Researcher: The target is an SRPBCC domain-containing protein: MRETMERRIRFQLDLKATPEEVWDAWLTAHTFFAPESKIDARPGGAYEMYFDLAAAPGSRGGEGLVFLALQRPHLISFTWNAPPHLADVRPQHTHITVRLEPLANGTRLHFCEDGFGQGGQWEQRIEYFRRAWGKVILPRLAYRFDKGPVDWAHPPDLDAYVDLVTEIRE

The starting binder is an antibody Fv: VH: QVQLQESGPGLVKPSETLSLTCSISGVSDELYDWSWIRQSPGKGLEWIGYIDELYMVLYNPSLKSRLTISVDTSKNQFSLKITSVTAADTAVYYCASLGPRRRKGLAYWGQGTPVTVSS VL: EIVLTQSPATLSVSPGGRASLSCRASQSVDDYLSWYQQKPGQAPRLVIYGASNRATDISPRFSGSRSGTDFNLTISRMQSGDFAVYFCQQVYRLPWTFGQGTKLEIK

This is the structural model for those sequences.
Amino acid sequence: MRETMERRIRFQLDLKATPEEVWDAWLTAHTFFAPESKIDARPGGAYEMYFDLAAAPGSRGGEGLVFLALQRPHLISFTWNAPPHLADVRPQHTHITVRLEPLANGTRLHFCEDGFGQGGQWEQRIEYFRRAWGKVILPRLAYRFDKGPVDWAHPPDLDAYVDLVTEIRE
Amino acid sequence: QVQLQESGPGLVKPSETLSLTCSISGVSDELYDWSWIRQSPGKGLEWIGYIDELYMVLYNPSLKSRLTISVDTSKNQFSLKITSVTAADTAVYYCASLGPRRRKGLAYWGQGTPVTVSS
Amino acid sequence: EIVLTQSPATLSVSPGGRASLSCRASQSVDDYLSWYQQKPGQAPRLVIYGASNRATDISPRFSGSRSGTDFNLTISRMQSGDFAVYFCQQVYRLPWTFGQGTKLEIK
């Protein structure tokens, strides 16, 4: 009954870093995720990402968002939202889980976003973040562990990192 | 293949707001940077700013306080607003893109739209 | 911000001749330098990216090179369509900047 199943965005990424280092990178989000952020690392604390620094508050990116669970070094979960231009669905949050599995010489990151609605702007919302997570943000996390923190005045070339991110299909 | 086309008024009065739209077609499933660039007889080519599909927006500091760049992916459009224009804002305005993130030059350009700021 | 200085401002070349255009960056831009051709009434067209890579459908008569912060565009066996204004641009560090241009005209 696949037509009635809840839709999810799922990726996998292997990193040459310990689970603790990978977990901690999600709290230093300016190194890969966004140029500016607001982070209060506790359940219910703020987890906001600001991509458009010139926009008014509320239109800068991931805003009004919170952590749900923090279990270092294996679990981070938080809420997420649509970009400002998808205004019909932006007030309705989705849910992200990042799970970290230790490997012999690194970490396997499991990414899942769920809680999508149906109809209206939800199709654009899903397509937007399938591409954003899979081709930009998760590759930039891999870049961060290979080359160091992102210099936002010198945007990285992510071509070498895109293929490290595997989409998990149902 | 990516195609870009600018549209907007050719004449704007001083102190008013210049508004331009770039229509985009032919994009793949990759992510693109979208830039505004202008060219004036006195100053040559000047990068105004860019926006990507993740809403990361950066502006040229010389214009930053007067600029807004936004995107509407449902219409395949992105736009530029410059407030409080003067004669110095008279130029041909282009939209342009690096293409998919793998390129290091502006591979795609619109035809350009001339804008005159005059009383 | 990074300043790109092009020389000469104008270069006269006979058809069939060879042109060499210079662009100097005020600081390192690594290989993140591009060259554009612009004909009257047209948008710029990407010719070279990454200092030395030809863009799609660009004739092998065009070549780019780098020595430190000095960059050159060379056009061999000049044809009528090659007479235009040429701009360099760095995409290394924001804000992205352009050179002031070199006009390549028929001698």
């Amino acid at each position: 009954m696949r037509e009635t199943m809840e839709r999810r965005i799922r990726f996998q990424l292997d990193l040459k870093a310990t689970p603790e280092e990978v977990w901690d990178a999600w709290l230093t989000a300016h190194t890969f995720f966004a140029p500016e952020s607001k982070i209060d690392a506790r359940p219910g604390g703020a987890y906001e990402m600001y991509f458009d620094l010139a926009a008014a508050p509320g239109s800068r990116g991931g805003e009004g968002l919170v952590f749900l669970a923090l279990q270092r070094p294996h679990l981070i979960s938080f809420t997420w939202n649509a970009p400002p231009h998808l205004a019909d669905v932006r007030p309705q949050h989705t849910h992200i889980t990042v799970r970290l599995e230790p490997l012999a010489n690194g970490t396997r990151l499991h990414f899942c976003e769920d809680g999508f609605g149906q109809g209206g702007q939800w199709e654009q919302r899903i397509e937007y973040f399938r591409r954003a997570w899979g081709k930009v943000i998760l590759p930039r996390l891999a870049y961060r562990f290979d080359k160091g923190p992102v210099d936002w005045a010198h945007p990285p070339d992510l071509d070498a990192y895109v293929d490290l991110v595997t989409e998990i299909r149902e | 293949q990516v195609q870009l086309q600018e549209s907007g008024p050719g004449l704007v009065k001083p102190s008013e707001t210049l508004s331009l739209t770039c229509s985009i077609s032919g994009v793949s499933d990759e992510l693109y940077d979208w830039s505004w660039i202008r060219q004036s007889p006195g100053k040559g080519l000047e990068w105004i700013g860019y926006i990507d599909e993740l809403y990361m927006v950066l502006y040229n500091p010389s214009l930053k306080s007067r600029l807004t760049i936004s995107v509407d992916t449902s219409k395949n459009q992105f736009s530029l607003k410059i407030t409080s224009v003067t004669a110095a804002d008279t130029a041909v305005y282009y939209c342009a893109s690096l293409g998919p993130r793998r390129r290091k030059g502006l591979a795609y350009w619109g035809q350009g739209t001339p804008v005159t700021v005059s009383s | 911000e990074i300043v790109l200085t092009q020389s000469p401002a104008t270069l006269s070349v006979s058809p069939g001749g060879r042109a060499s255009l210079s662009c100097r960056a005020s600081q390192s831009v690594d290989d993140y330098l591009s060259w554009y051709q612009q004909k009257p009434g047209q948008a710029p067209r990407l010719v070279i990216y990454g200092a030395s890579n030809r863009a799609t459908d660009i004739s092998p008569r065009f070549s780019g090179s780098r020595s430190g912060t000095d960059f050159n565009l060379t056009i061999s066996r000049m044809q009528s369509g090659d007479f235009a204004v040429y701009f360099c641009q760095q995409v290394y560090r924001l804000p992205w900047t352009f050179g002031q241009g070199t006009k390549l005209e028929i001698k």

Where do they meet?

Modeller: Heavy-chain loops cover the target's helical residues Y128, R131, A132, V136 and I137 and reach its loops at P35, D52 and H85. The light chain meets target D151, A153 and H154. Numbering runs sequentially along each chain. All structures and outcomes here are predictions, untested by experiment.

Researcher: With that design as the parent, is heavy-chain L31D + light-chain R93F tolerated?

Modeller: No, predicted affinity is lost. In the parent, heavy-chain L31 in CDR-H1 rests against target R131 and V136, while light-chain R93 in CDR-L3 forms a salt bridge with target D151. The variant cannot be placed reliably, and either mutation could be responsible.

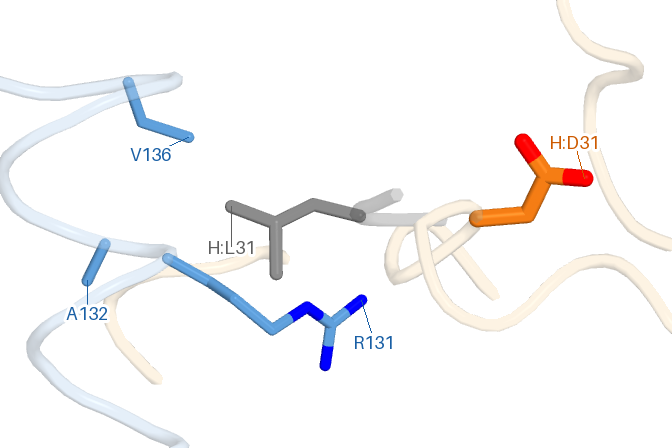
Heavy-chain L31D is overlaid on the parent's pose, with the old side chain gray, the new one orange, and target R131, A132 and V136 blue. Throughout, dashed lines are the polar contacts of just the one model drawn; a bond that most other predictions lack is treated as absent in the text.

Researcher: Is heavy-chain V57T stronger, weaker or unchanged?

Modeller: Essentially unchanged in the model. This CDR-H2 valine leans on target D52. Threonine keeps that contact and adds hydrogen bonds to D52 and, backbone to backbone, to target F51. Heavy-chain R103 also pairs with target D157. These polar gains may only repay the cost of shedding water, and valine stays.

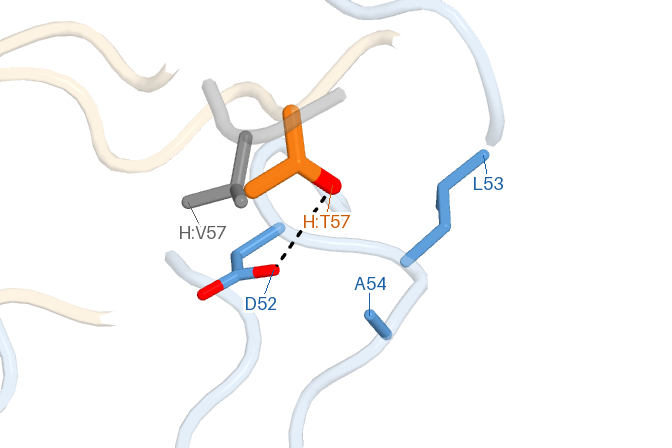
Heavy-chain V57T is shown with target D52, L53 and A54.

Researcher: Which way does affinity move with heavy-chain D29Q?

Modeller: It is predicted to stay put. This CDR-H1 position loses its backbone hydrogen bond to target R131, and glutamine finds no lasting partner. New contacts, from heavy-chain E53 to target V136 and heavy-chain T73 to target Q124, may compensate. The parent stands.

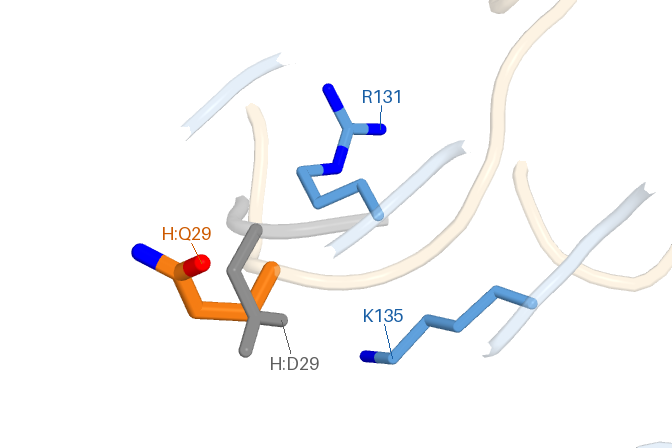
Heavy-chain D29Q is shown with target R131 and K135.

Researcher: Is light-chain L94W tolerated without loss of affinity?

Modeller: No, modelled affinity falls. The CDR-L3 leucine lies against target A153, and their backbones share a hydrogen bond. With tryptophan no dependable binding mode emerges, perhaps because the ring is too bulky beside this target loop.

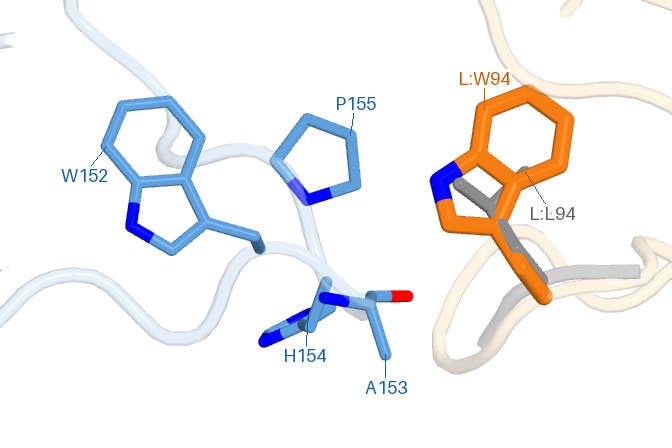
Light-chain L94W appears beside target W152, A153, H154 and P155.

Researcher: Where does light-chain R93Q belong: stronger, weaker or no change?

Modeller: Weaker, by prediction. Glutamine can hydrogen-bond but lacks the charge for arginine's salt bridge to target D151. That may explain the loss, although the variant's own contacts are uncertain.

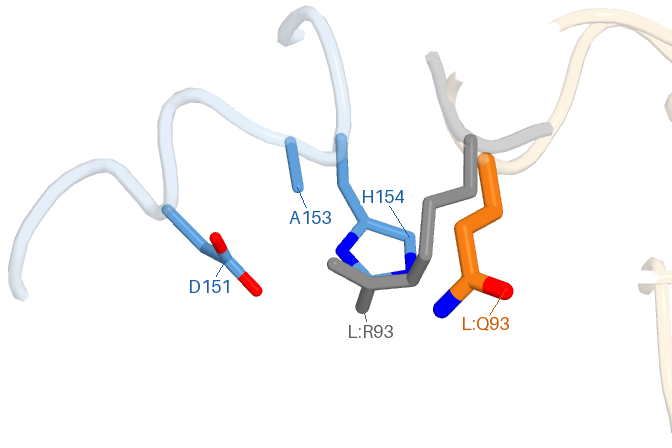
Light-chain R93Q appears beside target D151, A153 and H154.

Researcher: Which direction does affinity take with heavy-chain R102D + light-chain R93A?

Modeller: Downward, in the model. Heavy-chain R102 in CDR-H3 grazes target D159, which could repel an aspartate, and the light-chain alanine cannot bridge to target D151. There is no trustworthy structure for the variant, and the two effects cannot be separated.

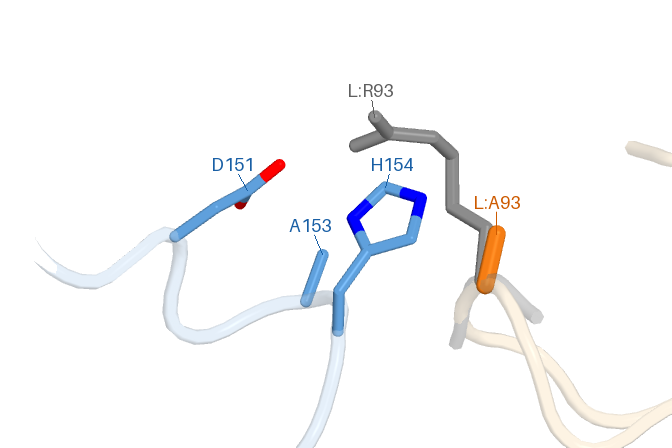
Light-chain R93A is shown with target D151, A153 and H154.

Researcher: Does the binder tolerate light-chain R93K?

Modeller: No, computed affinity drops. Lysine keeps the charge that pairs with target D151, yet the complex becomes uncertain. Taken with the glutamine result, this suggests that arginine's reach and flat, hydrogen-bonding guanidinium group matter beyond charge alone.

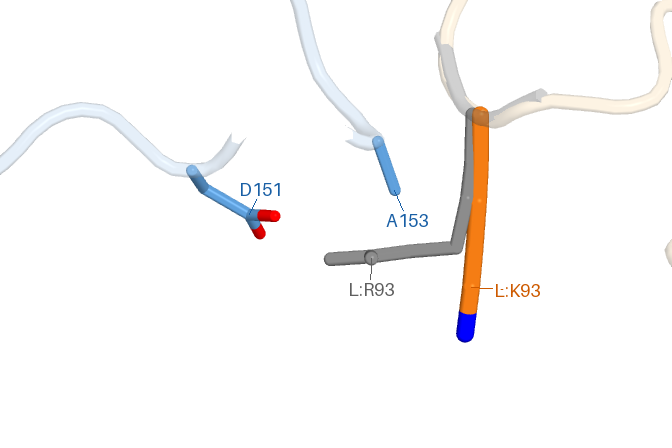
Light-chain R93K is overlaid on the parent's pose beside target D151 and A153.

Researcher: Does heavy-chain E30W make a stronger binder, a weaker one, or neither?

Modeller: A weaker one is predicted. The CDR-H1 glutamate only brushes target K135, but their charges are complementary. Tryptophan removes that attraction and adds bulk. Either could matter, as the variant's placement is unresolved.

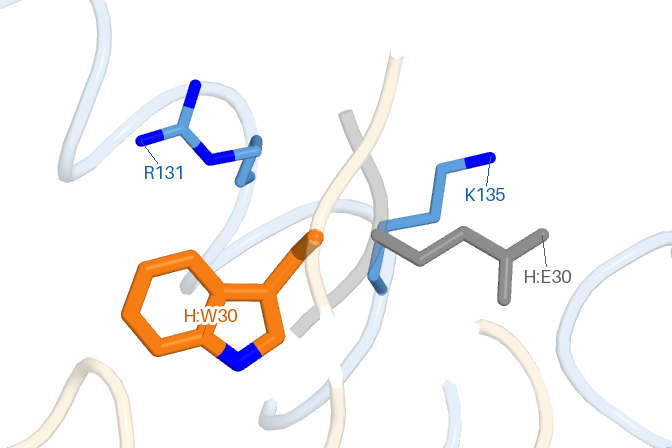
Heavy-chain E30W appears beside target R131 and K135.

Researcher: Where does affinity go with heavy-chain Y59D?

Modeller: Nowhere much, by prediction. The CDR-H2 tyrosine rests on target A54, which aspartate scarcely reaches, so that contact seems to contribute little. The starting design remains the parent.

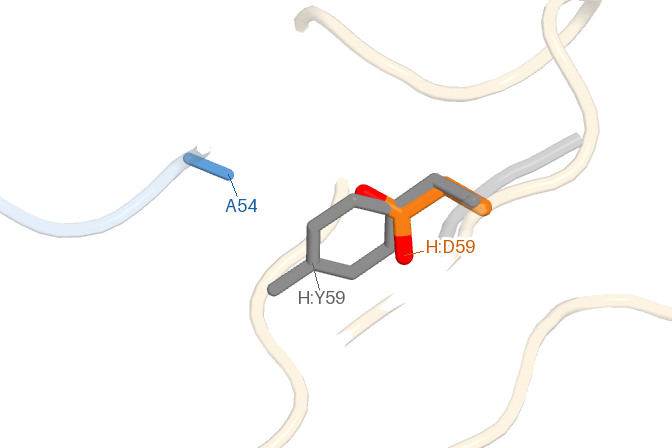
Heavy-chain Y59D is shown with target A54.

Researcher: Is heavy-chain L31F + Y55G tolerated?

Modeller: Yes, and predicted affinity even improves greatly. Phenylalanine keeps leucine's contacts with target R131 and V136 and adds A132, plausibly covering the helix more fully. In CDR-H2, glycine gives up tyrosine's contacts with target P83, P84 and H85, including hydrogen bonds to H85, and just skims target F51, D52 and Y128. Heavy-chain Y59 also leaves target A54.

Glycine may let the loop settle more comfortably, but neither mutation appears alone, so the credit belongs to the pair. This variant becomes the parent.

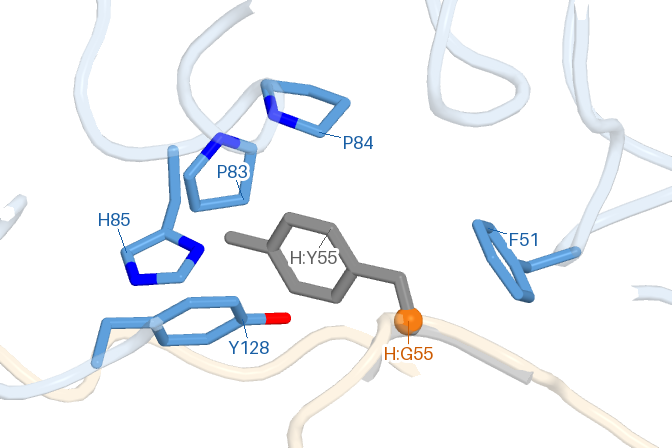
Heavy-chain Y55G appears among target F51, P83, P84, H85 and Y128.

Researcher: Against that parent, is heavy-chain G55N stronger, weaker or the same?

Modeller: Weaker, in the model. Asparagine adds only glancing contacts with target P83, P84 and H85. Heavy-chain V57 gains a backbone hydrogen bond to target F51, but heavy-chain E30 loses its contact and salt bridge with target K135. A side chain here may shift how the loops sit, so glycine is plausibly the easier fit, and it stays.

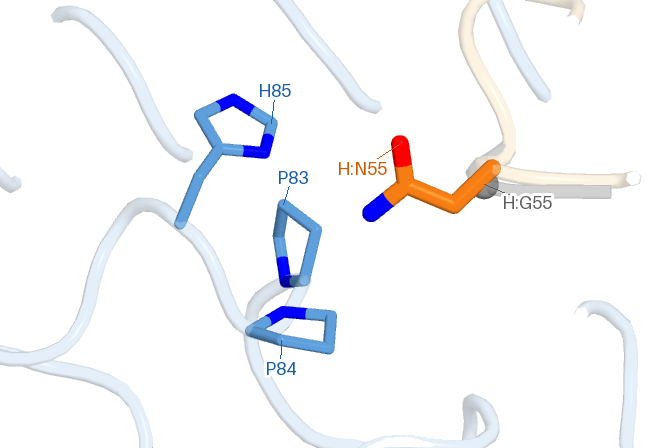
Heavy-chain G55N is shown with target P83, P84 and H85.

Researcher: Which way does heavy-chain L54Y move affinity?

Modeller: Downward, as computed. This CDR-H2 leucine nestles among target F51, A132 and I137. Tyrosine keeps the backbone hydrogen bond to target Y128 but lies against Y128, A132 and V136, leaving F51 and I137. Heavy-chain E30 loses target K135, and heavy-chain F31 loses target A132. New polar contacts from heavy-chain D29, V57 and Y59 apparently cannot compensate. The hydrophobic patch seems to suit the smaller leucine, which is retained.

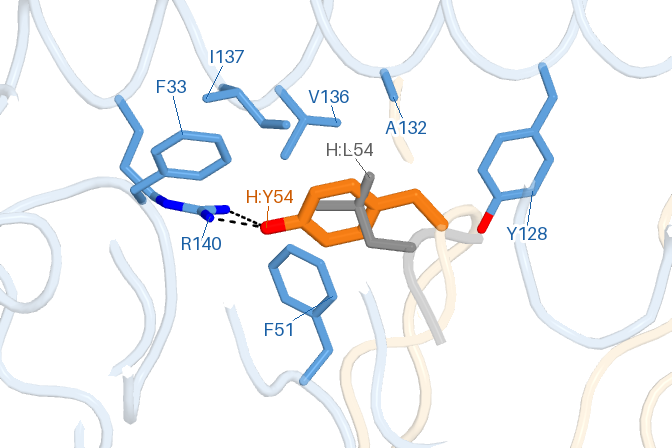
Heavy-chain L54Y appears among target F51, Y128, A132, V136 and I137.

Researcher: Is light-chain L94P tolerated without loss of affinity?

Modeller: Yes, and modelled affinity rises. Leucine touches target A153 and P155 and makes a backbone hydrogen bond with A153. Proline, which has no backbone NH, loses these and sits against target H154. Light-chain Y32 and heavy-chain R102 gain contacts with target D157, and heavy-chain L54 trades packing against target A132 for Y128. Heavy-chain E30 and V57 lose packing against target K135 and D52, respectively.

A compact ring that stiffens CDR-L3 may be worth more than the hydrogen bond, whereas tryptophan brings bulk without that restraint. Proline is carried forward.

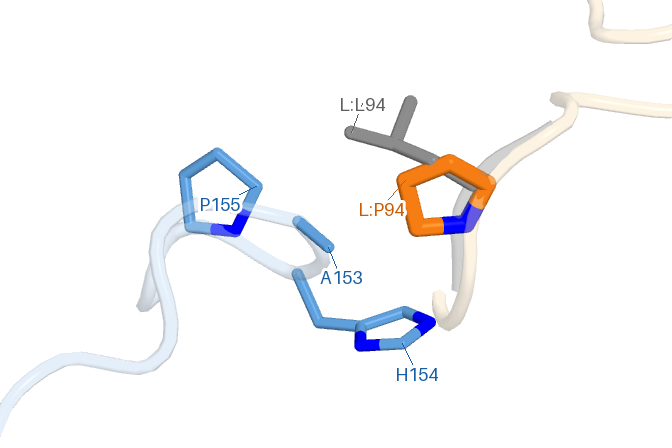
Light-chain L94P is shown with the old binder overlaid on the new pose, beside target A153, H154 and P155.

Researcher: How does heavy-chain M56I sort: stronger, weaker or no change?

Modeller: Stronger, by prediction. Both side chains contact target P35, F51 and W152 from CDR-H2, so their own contacts don't explain the gain. Nearby, heavy-chain L58 now meets target A153. The branched, less flexible isoleucine may lose less freedom on binding this hydrophobic patch. It joins the parent.

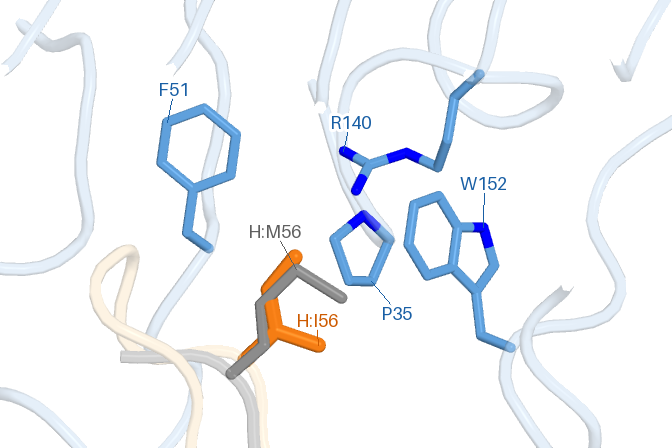
Heavy-chain M56I appears among target P35, F51, R140 and W152.

Researcher: Which design ranks best overall?

Modeller: The one with heavy-chain L31F + Y55G + M56I and light-chain L94P. It is predicted to bind far better than the start, with a confidently modelled interface.

Its sequence is: VH: QVQLQESGPGLVKPSETLSLTCSISGVSDEFYDWSWIRQSPGKGLEWIGYIDELGIVLYNPSLKSRLTISVDTSKNQFSLKITSVTAADTAVYYCASLGPRRRKGLAYWGQGTPVTVSS VL: EIVLTQSPATLSVSPGGRASLSCRASQSVDDYLSWYQQKPGQAPRLVIYGASNRATDISPRFSGSRSGTDFNLTISRMQSGDFAVYFCQQVYRPPWTFGQGTKLEIK

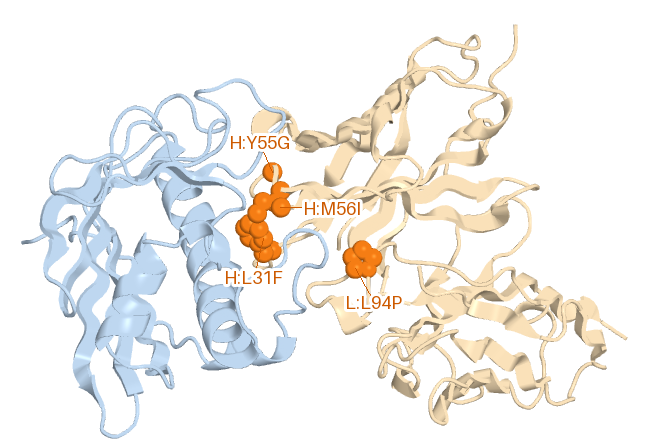
The whole final complex shows the target in pale blue, the binder in pale orange, and side chains that differ from the start as orange spheres.

Researcher: What does this target want from a binder?

Modeller: The predictions favor a hydrophobic heavy-chain core: aromatic F31 against target R131, A132 and V136, together with glycine at 55; leucine at 54 against target F51, Y128 and I137; and isoleucine at 56 against target P35, F51 and W152.

Complementary charges surround it. Heavy-chain E30 and E53 pair with target K135 and R131, while CDR-H3 arginines face target D157, D159 and D163. On the light chain, the predictions favor arginine at 93 and proline at 94, both of which meet target H154 in the best design.

Heavy-chain positions 29, 57 and 59 look more forgiving. The predictions disfavor large aromatics at heavy-chain 30 and 54 or light-chain 94, asparagine at heavy-chain 55, and replacing light-chain R93, even with lysine. Extra hydrogen bonds alone do not reliably raise predicted affinity.